# Substitutions in a nanobody against a Vibrio HD domain-containing protein

The target is an HD domain-containing protein from Vibrio: MAIYSIASACHRNQKFEDERYINHLSRVSKKVAAVFRTDDKDANYLLHDIAWLKDVFVMTGCSIETINSRLSRYHLYDRMMEALEAISQKQGEQDSDYFERCSRNPIALKVKIAETMVKVEERIMYQDIGMAKFYTDRLNLLLSIYEEKQF

The starting nanobody, numbered sequentially rather than by an antibody scheme: QVQLVESGGGSVQAGGSLRLSCAASGSTLNILVFGWFRQAPGKEREGVAALGTLNGRTYYADSVKGRFTVSLDNAKNTVYLQMNSLKPEDTALYYCAASLRLPEDLSDPSEYDYWGQGTQVTVSA

Predicted complex (target, then binder):
Amino acid sequence: MAIYSIASACHRNQKFEDERYINHLSRVSKKVAAVFRTDDKDANYLLHDIAWLKDVFVMTGCSIETINSRLSRYHLYDRMMEALEAISQKQGEQDSDYFERCSRNPIALKVKIAETMVKVEERIMYQDIGMAKFYTDRLNLLLSIYEEKQF
Amino acid sequence: QVQLVESGGGSVQAGGSLRLSCAASGSTLNILVFGWFRQAPGKEREGVAALGTLNGRTYYADSVKGRFTVSLDNAKNTVYLQMNSLKPEDTALYYCAASLRLPEDLSDPSEYDYWGQGTQVTVSA
């Protein structure tokens, strides 16, 4: 599928610890599917696609023009690009401002939560307790934003 | 698979208290939300309270806020619903539910994956 091919190409030279970075993205994709699956099939497709593409603009030299040239006929393209913009922290953007902005896009917020759950698990696996606590605190903040919307 | 077993239902006079228990067993580590629901005769099942397992946050329907408290004992894998200042309108069959997802609507029964058999609560005037 075009989404995986784009992510794989953009991240081809990147590592996560002793493995390829796309292995991290795969764990995020599986997590978002497990905890946020819904009856809205388009939302499920967007969650999957954003999980793979979330870091292309902030970690790679891949440009918005590269994404546009490959995905311009994708029927969810506009929603996908809105979510990608929302989840991509801007240069110089403070974390608190970023989380507020990210949280305004439902797809981006859900992928960010799933990513943060995965990062807690990864930091525990690598026995990095300080960073595991950091991501746990971040997860609690994101969950409070998400859960406040829903009873 | 997860199994949920409620207990603690019964009859009480208005103004009284009851505590419901929901014992969870099986593959419980993946549970992200516990919910309490109730159904009175002739009415639809409605959400009463919910608890998120990752951060311990609790949520309540407006009709029970301030009177009901949901809590979790992780060591016993048991969720409680403490019901105080009970009213005849609280009479219903109460259900425990669990979700392996993070629901968008905590009061929506379709977002919960596992259900108990229910325990009857009857509040006399």

Every structure and binding outcome described here comes from computation, not from experiment.

1. The predicted verdict on L106K is improved binding. In the binder's CDR3, L106 rests against target F151 and forms a backbone hydrogen bond with Q150. Lysine still engages both and adds a salt bridge to target E147, while binder E104 gains contact with target Y146. Its long carbon chain probably stands in for leucine while delivering a useful charge. This variant becomes the template, the design on which further substitutions are made.

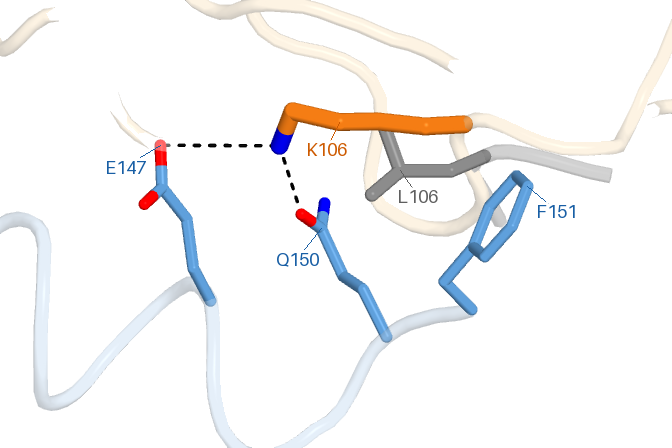
L106K near target E147, Q150 and F151, with the old side chain gray, the new one orange and target residues blue. The close-ups each come from a single predicted structure, whose polar contacts are dashed; the text counts only contacts that most of the models share.

2. The R101W variant is set against the template, and its predicted binding is far inferior. CDR3 residue R101 lies against target V35 and R37, so removing its charge might seem to relieve repulsion from R37. Tryptophan keeps both contacts, but the pose shifts: binder N55 loses target E147, and binder L102 loses target L143 and Y146. The rigid ring may fit only at the expense of these other contacts.

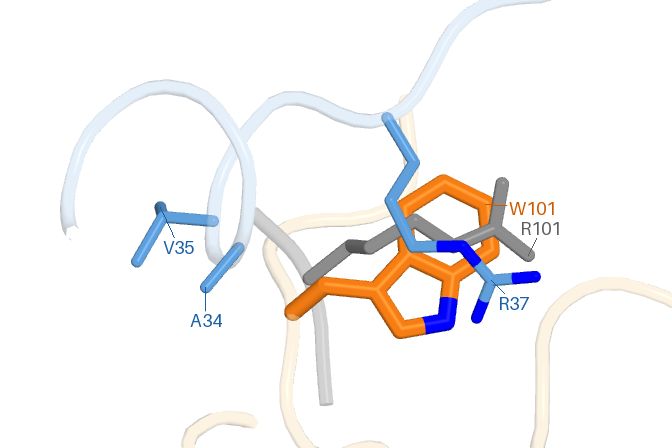
R101W beside target A34, V35 and R37.

3. Applied to the template, L32I is predicted to disfavor binding. L32 in CDR1 touches target V35, whereas isoleucine finds no lasting partner. The two are equally large and both hydrophobic, so shape is the likely cause. New contacts elsewhere, with target M117, L143 and Y146, do not compensate.

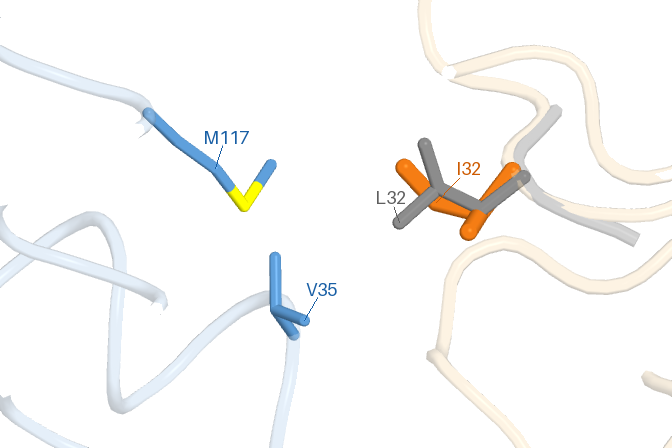
L32I with target V35 and M117.

4. N55D, within the binder's CDR2, strongly disfavors predicted binding. Asparagine hydrogen-bonds to target E147, while aspartate only grazes target N140 and L143. Replacing a neutral hydrogen-bond donor with an acid near a glutamate plausibly creates repulsion and offers little in return.

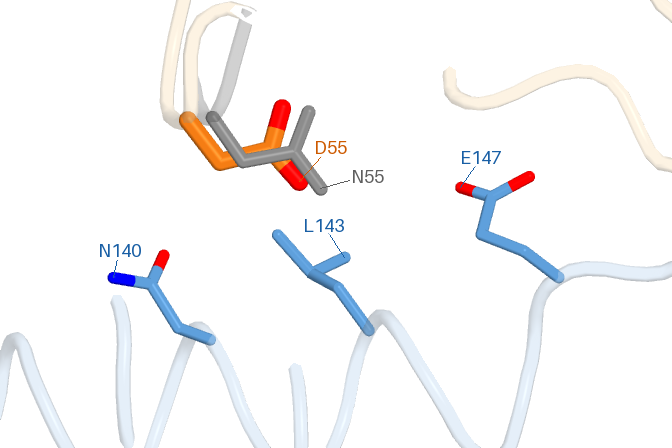
N55D near target N140, L143 and E147.

5. The computed verdict on L32F is reduced binding. The larger CDR1 side chain reaches target M117 but gives up V35. Together with step 3, this suggests that leucine's fit against V35 matters more than hydrophobicity alone.

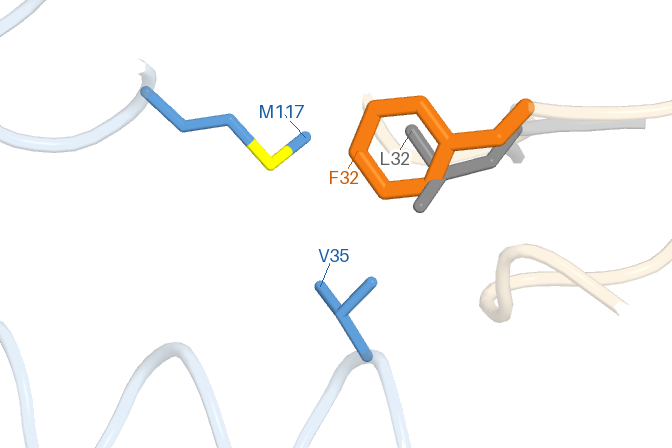
L32F with target V35 and M117.

6. Set against the template, the D113K variant shows inferior predicted binding. D113 in CDR3 forms a salt bridge with target R37. Lysine, carrying the same charge as that arginine, makes no stable contact. The backbone hydrogen bonds from binder P103 and E104 to target Q150 also disappear, so the cost may extend along the loop.

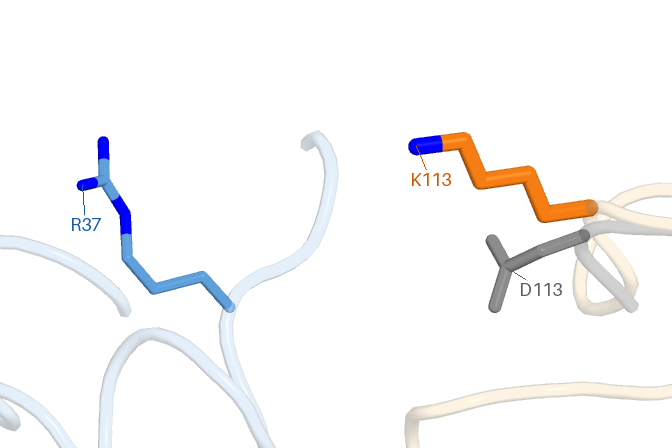
D113K and target R37.

7. Applied to the template, P103M is expected to disfavor binding. The backbone of this CDR3 proline hydrogen-bonds to target Q150, whereas methionine merely brushes Y146 and E147. Binder D105 gains contact with target K149, but binder N55, Y59 and L102 lose interactions with target E147 or Y146. Proline restricts backbone rotation and may hold the loop in a useful shape.

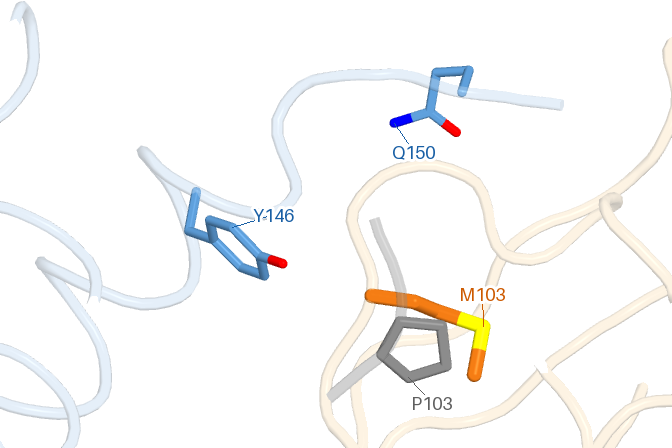
P103M near target Y146 and Q150.

8. R101D, within the binder's CDR3, strongly disfavors modelled binding. An acid might appear a natural partner for target R37, yet the variant cannot be placed reliably on the target, leaving no new contacts to interpret. Given step 2, arginine's long, flexible chain may suit target V35 and R37 better than either a short acid or a broad ring.

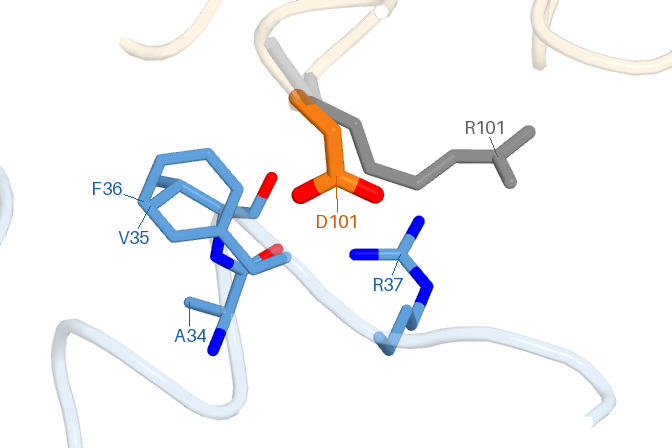
R101D overlaid on the template's pose, with target A34, V35, F36 and R37.

9. The predicted verdict on Y59W is essentially unchanged binding. Y59 in CDR2 hydrogen-bonds to target E147 and lies against both E147 and F151. Tryptophan holds no steady contact, and CDR3 loses interactions with target Y146 and Q150. Binder R57 does gain contact with target E147, but the contacts do not fully explain the tolerance. The template keeps tyrosine.

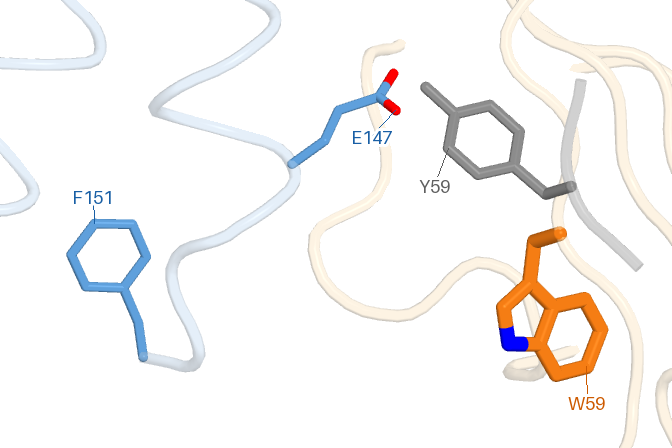
Y59W with target E147 and F151.

10. The D113S variant is compared with the template, and its computed binding is inferior. Small, neutral serine loses the salt bridge to target R37, while binder L102 and P103 lose their contacts with target L143 and Q150, respectively. These losses together apparently outweigh new contacts from binder R57 to target S144 and from binder R101 to the backbone of target R37.

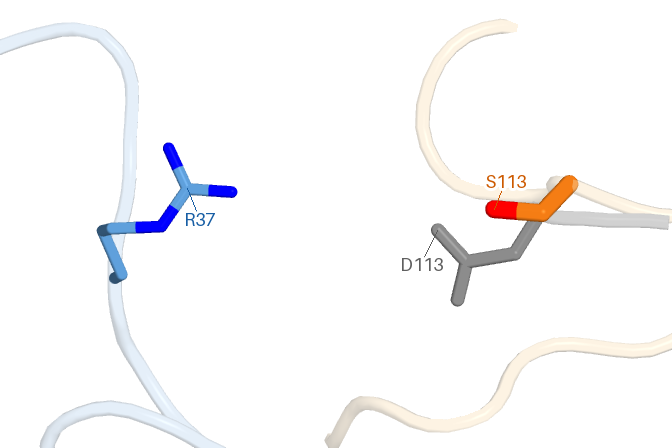
D113S and target R37.

11. Applied to the template, L102E is predicted to disfavor binding sharply. L102 in CDR3 nestles against target F36 and L143, and its backbone hydrogen-bonds to V35 and Y146. With glutamate, no dependable binding arrangement emerges. The likely reason is the cost of stripping water from a charged group to place it against hydrophobic side chains.

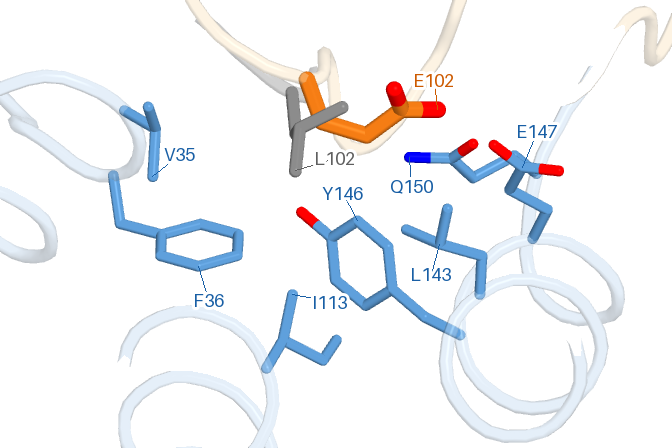
L102E overlaid on the template's pose, among target residues including V35, F36, L143 and Y146.

12. N55Y, within the binder's CDR2, favors predicted binding. Tyrosine gives up the hydrogen bond to target E147 and lies along the target helix at T136, L139, N140 and L143, hydrogen-bonding to the backbone of T136 and N140. Binder R57 picks up target N140 and S144, although binder L54 leaves target L143. A broad ring with a polar tip seems well suited to this partly hydrophobic surface, enough to repay the lost bond. The variant becomes the template.

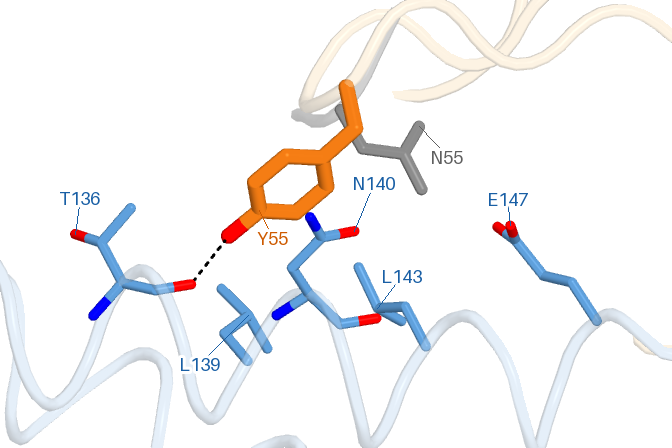
N55Y with target T136, L139, N140, L143 and E147.

13. The computed verdict on E104H is greatly reduced binding. E104 in CDR3 forms a salt bridge with target K110 and also contacts Y146. Histidine engages target Y146, K149 and Q150 but abandons K110. Binder A50 and Y59 also lose target F151, and Y59 loses its hydrogen bond to target E147. The charge pair may therefore help seat neighboring parts of the interface, a job that mostly neutral histidine would do poorly.

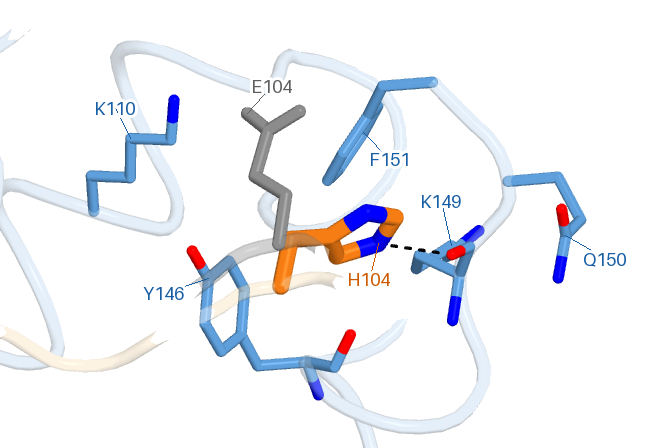
E104H among target K110, Y146, K149, Q150 and F151.

14. Set against the template, the Y59T variant is about equal in predicted binding. Tyrosine here contacts target E147, Q150 and F151. The smaller threonine retains only F151, while binder K106 gains contact with target Q150 and binder L102 loses its packing against target V35. The tyrosine's hydrogen bond to E147 again appears dispensable. The template is unchanged.

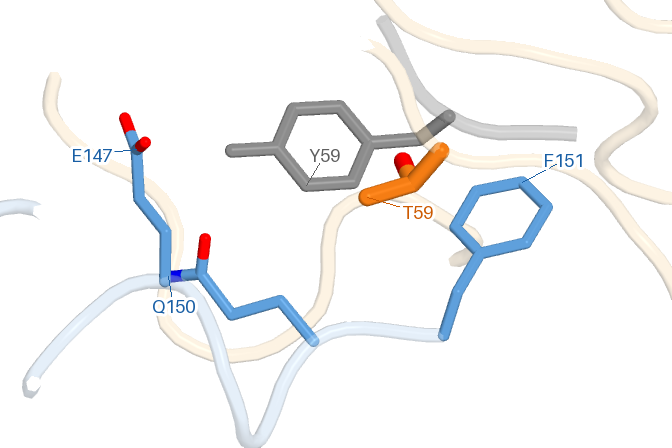
Y59T with target E147, Q150 and F151.

15. Applied to the template, P103H strongly disfavors predicted binding. Proline now only skims target Y146, yet histidine leaves the binder without a credible placement. A residue with so little contact can still matter, here probably by shaping the backbone between binder L102 and E104.

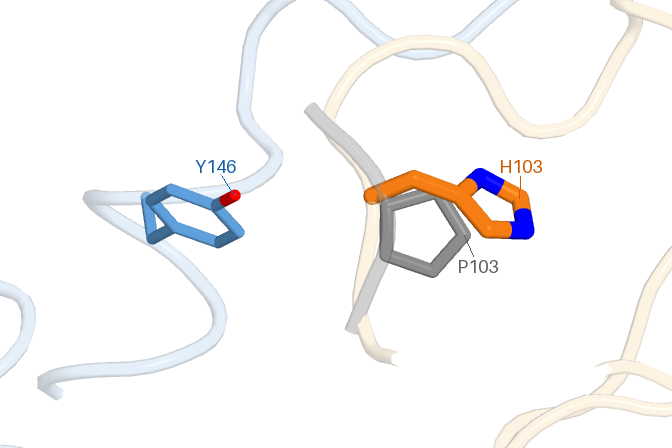
P103H overlaid on the template's pose, beside target Y146.

16. P103M, within the CDR3 of a template that now carries Y55, is predicted to disfavor binding severely. Methionine, like proline, hardly reaches target Y146. However, binder L102 loses its hydrogen bond to that residue, and binder D113 loses its salt bridge to target R37. As in step 7, losses at other positions suggest a structural role for proline.

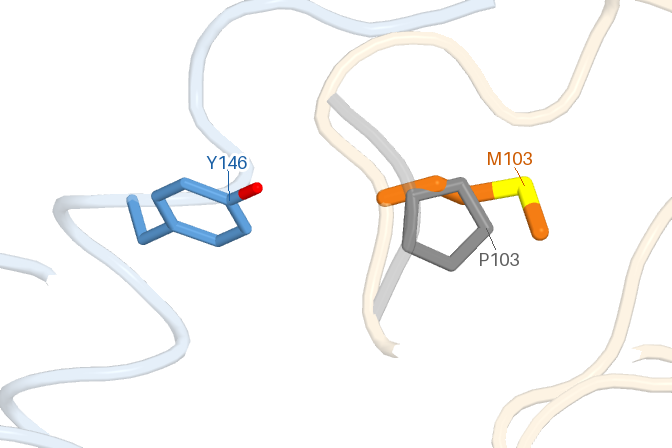
P103M beside target Y146.

17. The predicted verdict on Y59F is improved binding. Removing the hydroxyl ends this CDR2 residue's hydrogen bond to target E147 and its contact with Q150, but the ring stays against E147 and F151. Tryptophan and threonine also lack that bond and bring no gain, so the benefit may come from keeping a well-fitting ring without a polar group to bury. The variant becomes the template.

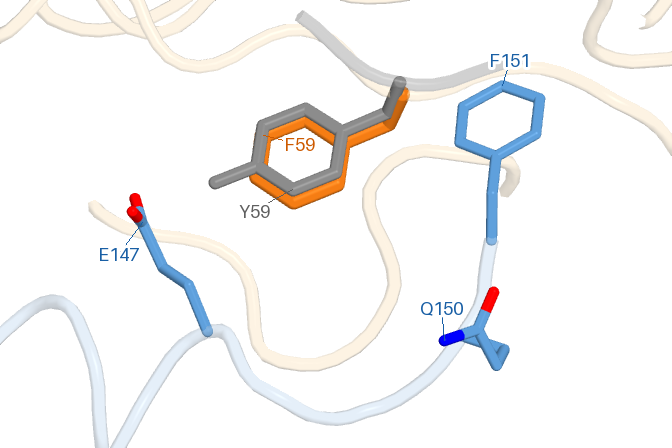
Y59F with target E147, Q150 and F151.

18. The D113T variant is set against the template, and its predicted binding is practically indistinguishable. Threonine loses the salt bridge to target R37, while target Y146 gains a hydrogen bond from the backbone of binder P103 and loses packing with binder E104. The contacts do not clearly explain why threonine is tolerated when lysine and serine are costly on an earlier template. The bridge's value may depend on context. D113 is retained.

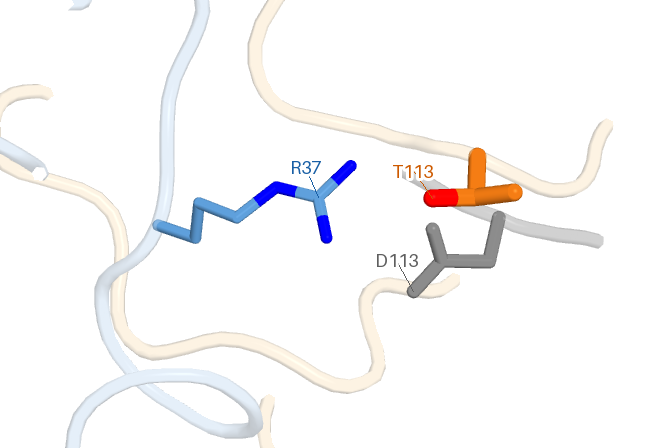
D113T and target R37.

The best design combines N55Y, Y59F and L106K, with a confidently modelled interface and far better predicted binding than the start: QVQLVESGGGSVQAGGSLRLSCAASGSTLNILVFGWFRQAPGKEREGVAALGTLYGRTFYADSVKGRFTVSLDNAKNTVYLQMNSLKPEDTALYYCAASLRLPEDKSDPSEYDYWGQGTQVTVSA

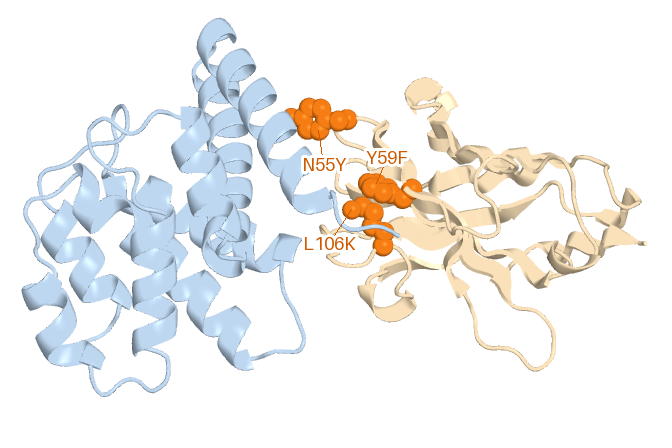
The final complex, with the target pale blue, the binder pale orange and the side chains that differ from the start as orange spheres.

The predictions favor a binder whose CDR3 sets hydrophobic L102 against target V35, F36 and L143. Around it, they favor a long arginine at 101, proline at 103 and an acid at 104 facing target K110. Lysine at binder position 106 both pairs with target E147 and lies against F151. In CDR2, they favor tyrosine at 55 along the target helix from T136 to L143, and phenylalanine at 59 against target E147 and F151, although position 59 is forgiving. Binder R57, never varied, adds polar contacts with target N140 and E147. In CDR1, leucine at 32 suits target V35, and back in CDR3, aspartate at 113 pairs with target R37, though threonine is tolerated in the final design.

The predictions argue against acids at binder positions 55, 101 and 102, tryptophan at 101, histidine at 104 and replacing P103. Isoleucine or phenylalanine at 32 and lysine or serine at 113 carry smaller but clear predicted costs.